Designing a minibinder against the regulator HpaR

The site on HpaR, the homoprotocatechuate degradation regulator from Sphingomonadaceae, poses a mixed chemical problem. A tyrosine and a proline offer a small nonpolar surface, while arginines, glutamates, a glutamine and a threonine lie around them. A binder has to cover those rings while giving the polar groups partners that make up for the water it displaces. All structures and binding effects described here come from computation, and none has been measured in a laboratory.

Target sequence: MAKAKTGMTRYSESLAGTLLAAREAVMAPIRPILREANVTEQQWRVLRVLADVEELDASSIAKEALLYAPTVTRILRELVDRQWVVRRIDPNDGRRSVISISDEGQRLVQGTATHTLPMLSAYADVFGEQRLRDFIAEARALAKALERFAPDR

Starting binder, 90 residues: MSAAELLLRFLEFLERNGYSEELKRNIREAHEAGAPGSGYMDPRDVDDMLAGAREDPEAVLPYAGRFFADAARFLSPEQARRILEEFRRQ

This is the structural model for those sequences.
């Protein structure tokens, strides 16, 4: 591992750079599949989050999908217009809306997954299934451990 | 002036002075070139932040730090410094 002229670890070998490179390697083969399905990556992230739950509010979607809240507002409007999600007022809090995936949205996710899941399986074959699971577990543990350094708010 | 109001003023300054368009262009160019880190932002995120801040700047404020850190990846240090100096004159 070589240091840059600044005396720091080279960015490509740094924690941040390594995570970026890994994410891009995972997503690069997925993006064409999403393009063929006429779904943007941002829309896909929201749909994937919603496909695993009965319903969520917009702020929870932003947190789970790692998107800015104003972006989630736009994405949800687009998904409602495409009839892939349903928005309704929370009966227990009239100022809060909740979002759920529709039957058509669920079919889109399943249909797209028939193409993305084989790619994810190929990753496991190349890298090692247990090795990949261990990596994911460590990445999640890292994210949780570093929450204490998040800015106050 | 509150942090939320300052955020709105800064985002409006960026739009008014063509900097939002410059940023969106840089993001598009990075996407087209396949540049490392280009996936951190979509050009439409820039418009969304301003629209959200106009509606309720307090609700957007928690996302501001991440937004500007991400946006800085698409600006040269000189571009970023110029923008901040020009805003301070406002």
């Amino acid at each position: 591992m070589a240091k840059a002229k600044t005396g720091m670890t080279r960015y490509s070998e740094s924690l941040a750079g390594t995570l970026l490179a890994a994410r891009e390697a995972v997503m690069a083969p997925i993006r064409p599949i999403l393009r063929e399905a006429n779904v943007t990556e941002q829309q896909w992230r929201v749909l994937r989050v919603l496909a695993d739950v009965e319903e969520l509010d917009a702020s929870s979607i932003a947190k789970e999908a790692l998107l800015y809240a104003p972006t989630v507002t736009r994405i949800l409007r687009e998904l409602v217009d495409r009839q892939w999600v349903v928005r309704r007022i929370d009966p227990n809090d009239g100022r809060r809306s909740v979002i759920s995936i529709s039957d058509e949205g669920q079919r889109l996710v399943q249909g797209t997954a028939t193409h993305t899941l084989p790619m994810l399986s190929a990753y496991a074959d190349v890298f090692g299934e247990q090795r990949l699971r261990d990596f994911i577990a460590e990445a999640r543990a890292l994210a949780k451990a570093l929450e204490r350094f998040a800015p106050d708010r | 002036m509150s942090a939320a109001e300052l955020l709105l003023r800064f985002l409006e300054f960026l739009e008014r002075n063509g900097y939002s368009e410059e940023l969106k262009r840089n993001i598009r160019e990075a996407h087209e070139a396949g540049a490392p880190g280009s996936g951190y932002m979509d050009p439409r995120d820039v418009d969304d932040m301003l629209a959200g801040a106009r509606e309720d700047p307090e609700a957007v404020l928690p996302y501001a730090g991440r937004f500007f850190a991400d946006a800085a990846r698409f600006l040269s240090p000189e571009q970023a410094r110029r923008i901040l100096e020009e805003f301070r004159r406002q």

The starting design meets the target with a loop, the third helix that follows it, and the fourth helix. Each variant is built on the best design so far, called the incumbent, and is compared with it. All edits are to the binder.

The first edit, p.Val60Asp, changes a fourth-helix valine that rests against target Pro70. Bearing this substitution, the binder is predicted to bind the target less strongly. No reliable bound arrangement emerges, so the new contacts are unknown. A carboxylate beside a proline ring probably gives up water without finding a partner. Val60 stays.

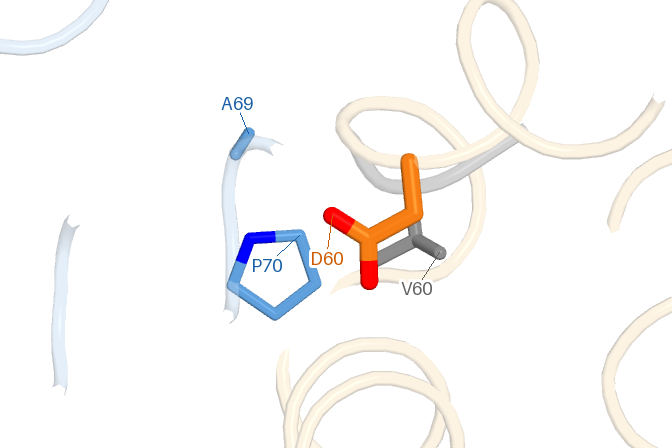
The p.Val60Asp edit near target Ala69 and Pro70, with the old side chain in gray, the new one in orange and target residues in blue. The close-ups each come from a single predicted structure, whose polar contacts are dashed; only those that persist from model to model count as bonds in the text.

In the third helix, p.Met49Asn replaces a methionine that lies against both Tyr68 and Pro70 of the target. For this variant, computed affinity decreases relative to the incumbent, and its position on the target is uncertain. Asparagine is shorter and more polar, and likely cannot cover the two rings as a flexible methionine does. The edit is dropped.

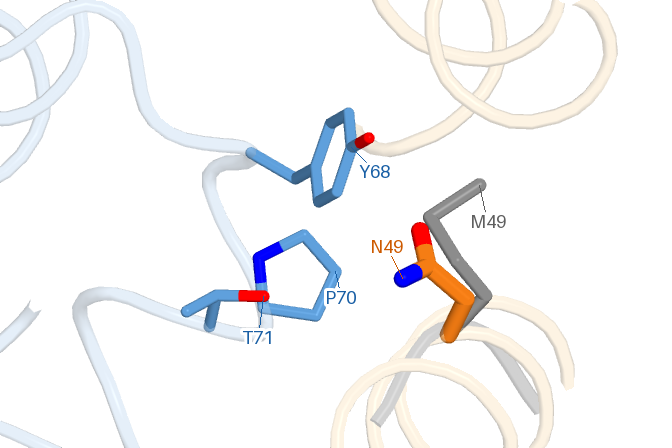
The p.Met49Asn edit with target Tyr68, Pro70 and Thr71.

Next door, p.Asp48Leu replaces an aspartate that touches target Pro70, hydrogen-bonds to Thr71 and forms a salt bridge with Arg74. Incorporating it is predicted to reduce affinity sharply, and no dependable complex is obtained. Leucine branches at the same point as aspartate but can make neither polar interaction, which suggests that filling the space is not enough. Asp48 is retained.

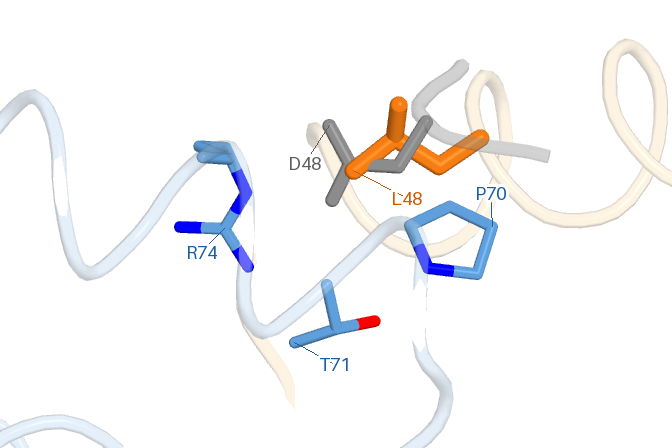
The p.Asp48Leu edit with target Pro70, Thr71 and Arg74.

The edit p.Asp70Ile falls on a fourth-helix aspartate that hydrogen-bonds to target Tyr68. Against the target, it makes for a much worse binder in the predictions, with no settled binding mode. Isoleucine cannot accept a hydrogen bond, so the tyrosine's hydroxyl is presumably left without its partner. The incumbent stands.

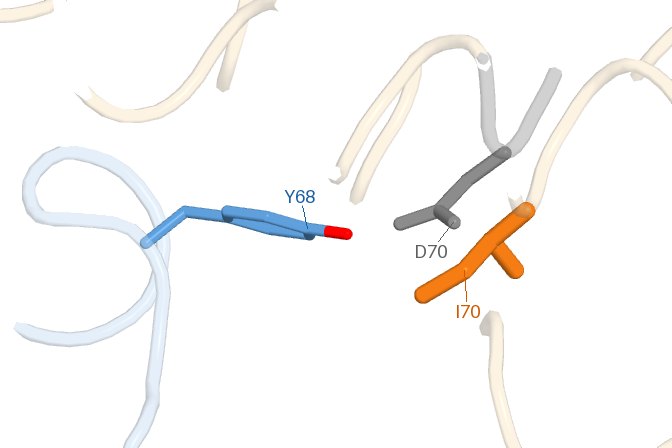
The p.Asp70Ile edit with target Tyr68.

In p.Arg44Lys, the outgoing third-helix arginine forms a salt bridge with target Glu78 and lies against the similarly charged Arg74. Bearing lysine, the binder is expected to bind with about the same strength. Lysine reproduces both the bridge and the contact with Arg74, so either long, positive side chain seems to serve. With no clear gain, Arg44 remains.

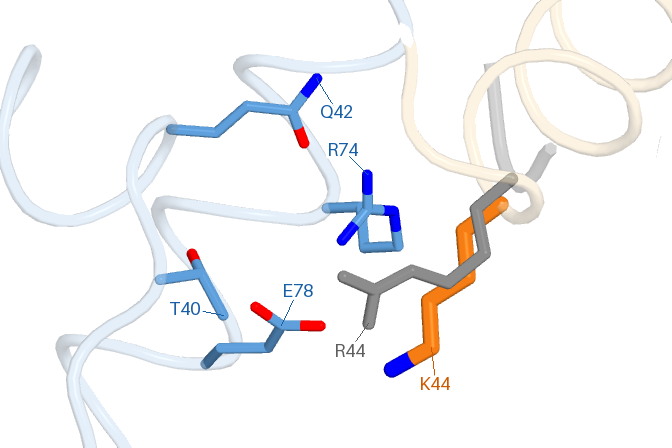
The p.Arg44Lys edit with target Thr40, Gln42, Arg74 and Glu78.

Variant p.Asp48His puts an imidazole ring in place of the aspartate that engages target Pro70, Thr71 and Arg74. Predicted affinity falls far below the incumbent's, and the binder cannot be placed with confidence. Histidine can hydrogen-bond, but it is bulkier and lacks the negative charge, so polarity alone appears insufficient here. It is not adopted.

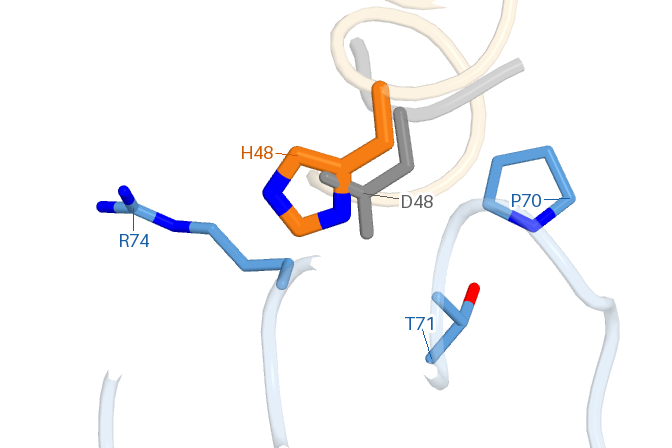
The p.Asp48His edit with target Pro70, Thr71 and Arg74.

In the binder's loop, p.Tyr40Leu replaces a tyrosine that sits against target Leu20. Incorporating it boosts computed affinity. The leucine only grazes target Leu20 and Glu24, while binder Arg73, in the fourth helix, gains a contact with target Tyr11. The benefit may be indirect, with the smaller side chain letting the binder settle differently. This variant becomes the incumbent.

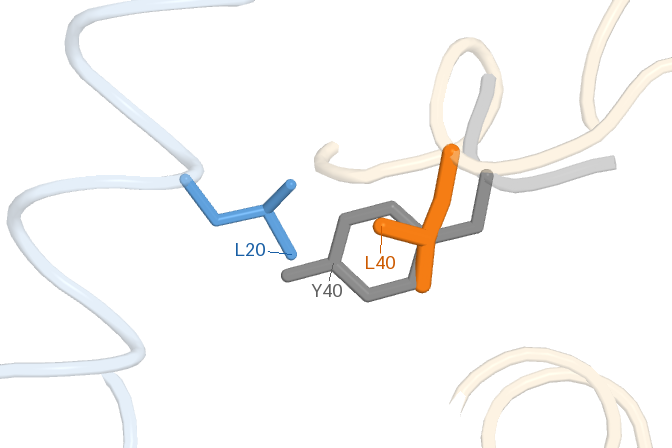
The p.Tyr40Leu edit with target Leu20.

The next variant combines p.Asp42Phe, at a loop residue touching target Gln42, with p.Tyr63Arg, at a fourth-helix residue lying against target Tyr68 and Ala69. Together they make for a far worse binder by prediction, and no trustworthy complex results. Phenylalanine could crowd a polar neighbor, and arginine brings positive charge to an already arginine-rich site, but the two effects cannot be separated. Neither edit is kept.

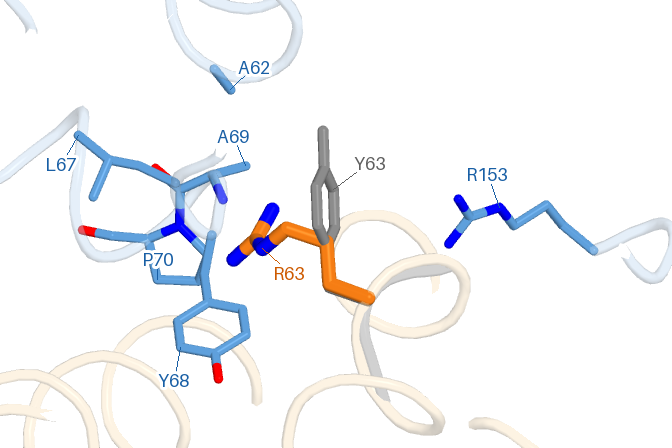
The p.Tyr63Arg edit, laid onto the earlier design's pose, with target Ala62, Leu67, Tyr68, Ala69, Pro70 and Arg153.

Two fourth-helix arginines change in p.Arg66Tyr and p.Arg73Lys. The first hydrogen-bonds to the backbone of target Leu67 and leans on Tyr68, and the second touches target Tyr11. Bearing both substitutions, the binder is modelled as binding less strongly. The new tyrosine still meets Tyr68 but loses the backbone bond, and the lysine hardly reaches Tyr11. Either loss could account for the decline, and both arginines stay.

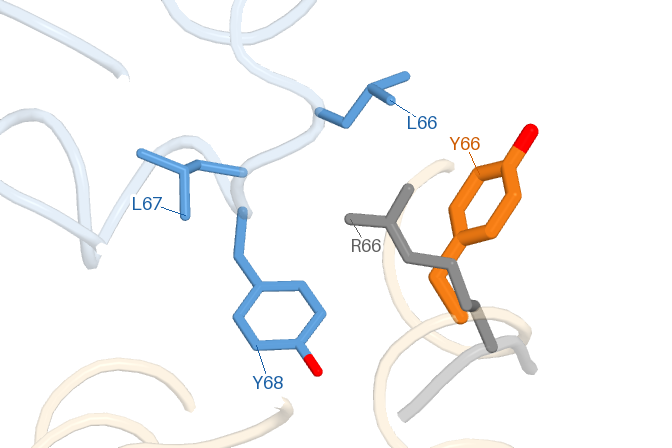
The p.Arg66Tyr edit with target Leu66, Leu67 and Tyr68.

Variant p.Asp48Glu adds one methylene to the side chain that bonds with target Thr71 and Arg74 and touches Pro70. Expected affinity decreases steeply relative to the incumbent, and the bound arrangement is unresolved. Glutamate keeps the charge, yet fares badly, as leucine and histidine do. The position seems to need a carboxylate at just the reach of aspartate, which is retained.

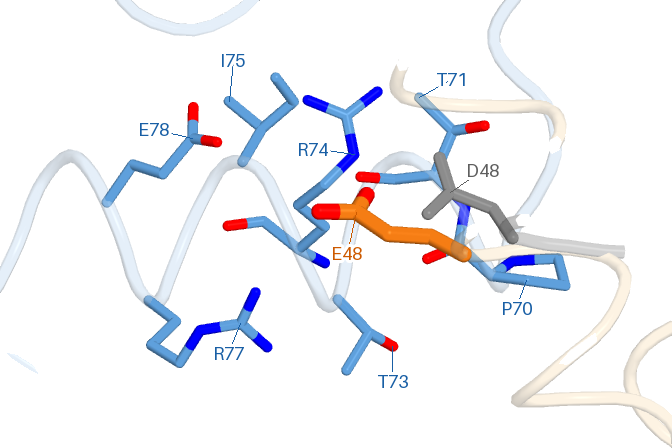
The p.Asp48Glu edit, laid onto the earlier design's pose, with target residues including Pro70, Thr71, Arg74 and Arg77.

Three edits come together in p.Gly39Ala, p.Met41Gln and p.Tyr63Asp. In the binder's loop, Gly39 hydrogen-bonds through its backbone to target Glu24, and Met41 touches target Tyr68. Binder Tyr63 lies against target Tyr68 and Ala69. Incorporating all three is predicted to boost affinity. Ala39 has no stable contact, but Gln41 hydrogen-bonds to target Glu24 and Arg31, and Asp63 keeps the Tyr68 contact while bonding to the backbone of target Ala69.

Elsewhere, binder Pro36 meets target Leu20, while Arg44 loses its bridge to target Glu78 and Arg66 its bond to target Leu67. The new hydrogen bonds plausibly outweigh the losses, though no single edit can take the credit. All three are carried forward.

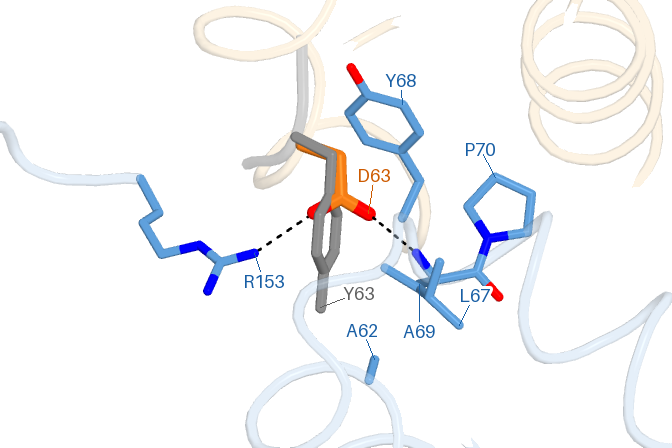
The p.Tyr63Asp edit with target Ala62, Leu67, Tyr68, Ala69, Pro70 and Arg153.

The edit p.Ala35Arg changes a loop alanine that has no consistent contact with the target. It makes for a better binder in the calculations. The arginine has no consistent contact either, so the contacts do not explain the gain. The variant becomes the incumbent.

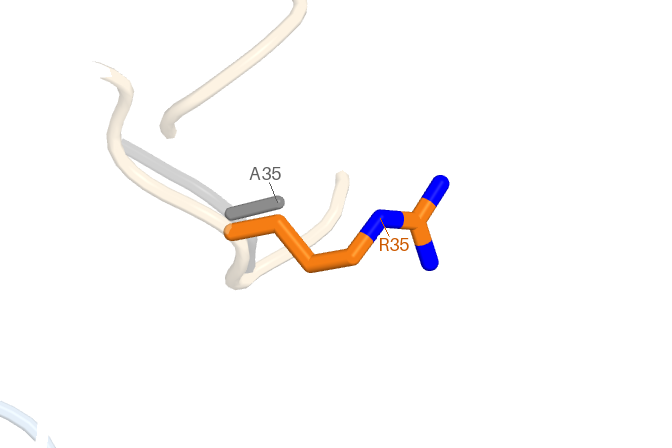
The p.Ala35Arg edit, with no target residue close enough to be drawn.

The pair p.Asp45Tyr and p.Asp48Arg replaces two third-helix aspartates, both of which bond to target Thr71 and Arg74. Asp45 also hydrogen-bonds to target Gln42 and touches Tyr68, while Asp48 touches Pro70. Bearing both substitutions, the binder is predicted to bind far less strongly, and it finds no convincing placement. Both salt bridges are forfeited, and the new arginine probably repels Arg74. Since changing Asp48 alone is already so costly, this says little about Asp45 separately. Both aspartates remain.

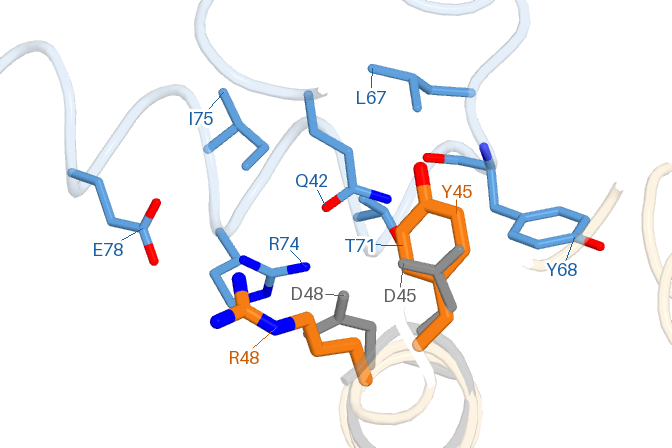
The p.Asp45Tyr and p.Asp48Arg edits, laid onto the earlier design's pose, with target residues including Gln42, Tyr68, Thr71 and Arg74.

Variant p.His31Gln alters a second-helix histidine that rests against target Arg31. Computed affinity roughly matches the incumbent's. The glutamine makes no lasting contact, and binder Gln41 also loses its hydrogen bond to Arg31, so these interactions appear to contribute little. His31 is kept.

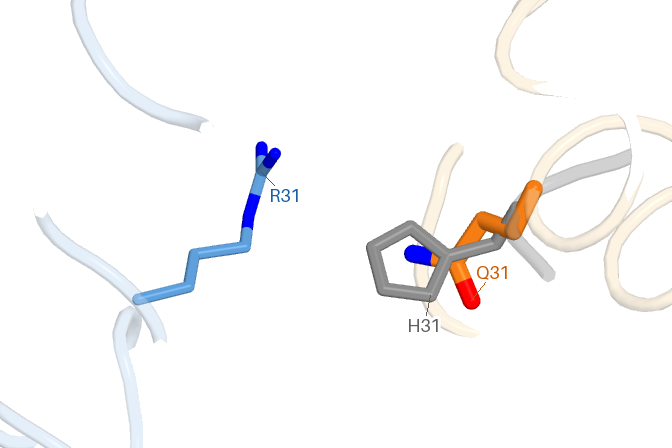
The p.His31Gln edit with target Arg31.

The edits p.Glu21Asp, in the second helix, and p.Ala69Ser, in the fourth, change residues that have no regular contact with the target. Incorporating them is expected to boost affinity. Neither new residue engages the target, but the loop's contacts shift. Binder Ser38 and Ala39 gain backbone hydrogen bonds to target Arg45 and Gln42, respectively. Binder Pro36 leaves target Leu20 and Glu24 for Arg31, which binder His31 no longer touches. A better-seated loop may be responsible, though how either edit would cause that is unclear. Both are kept.

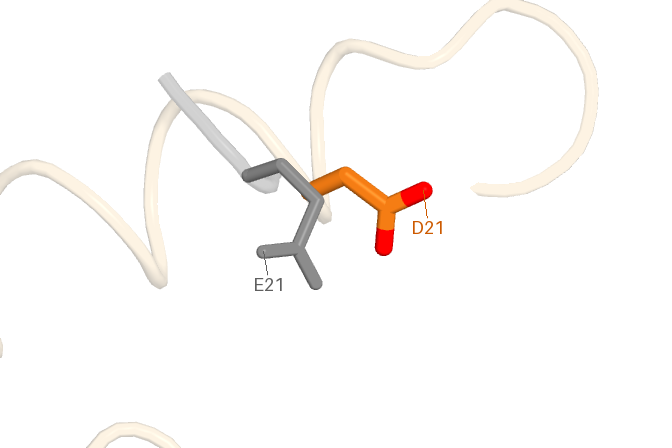
The p.Glu21Asp edit, with no target residue close enough to be drawn.

This variant is the best overall, carrying p.Glu21Asp, p.Ala35Arg, p.Gly39Ala, p.Tyr40Leu, p.Met41Gln, p.Tyr63Asp and p.Ala69Ser. It is predicted to be a far better binder than the starting design, and its interface is modelled with confidence.

Final binder: MSAAELLLRFLEFLERNGYSDELKRNIREAHEAGRPGSALQDPRDVDDMLAGAREDPEAVLPDAGRFFSDAARFLSPEQARRILEEFRRQ

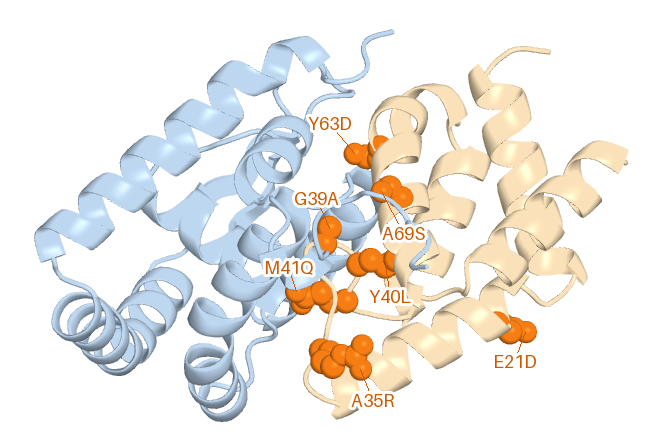
The whole final complex, with the target in pale blue, the binder in pale orange and the side chains that differ from the start as orange spheres.

The predictions favor a binder that pairs short acidic side chains with nonpolar cover for target Tyr68 and Pro70. Binder Asp45 and Asp48 form salt bridges with target Arg74, and Asp45 also bonds to target Gln42 and Thr71. Binder Met49 and Val60 cover Pro70, Met49 and Phe67 lie against Tyr68, and Asp70 supplies that tyrosine's hydrogen bond. Binder Asp63 and Arg66 bond to the target backbone on either side of Tyr68, although neither is tested alone, and position 44 accepts arginine or lysine opposite target Glu78.

The binder's loop appears to offer the most freedom. In the final model, its Leu40 lies against target Tyr68, its Gln41 bonds to target Glu41, and its backbone bonds to target Gln42 and Arg45. The changes the predictions most clearly disfavor are replacing Asp48, even with glutamate, removing the hydrogen-bond acceptor at binder position 70, and putting short polar side chains at positions 49 or 60.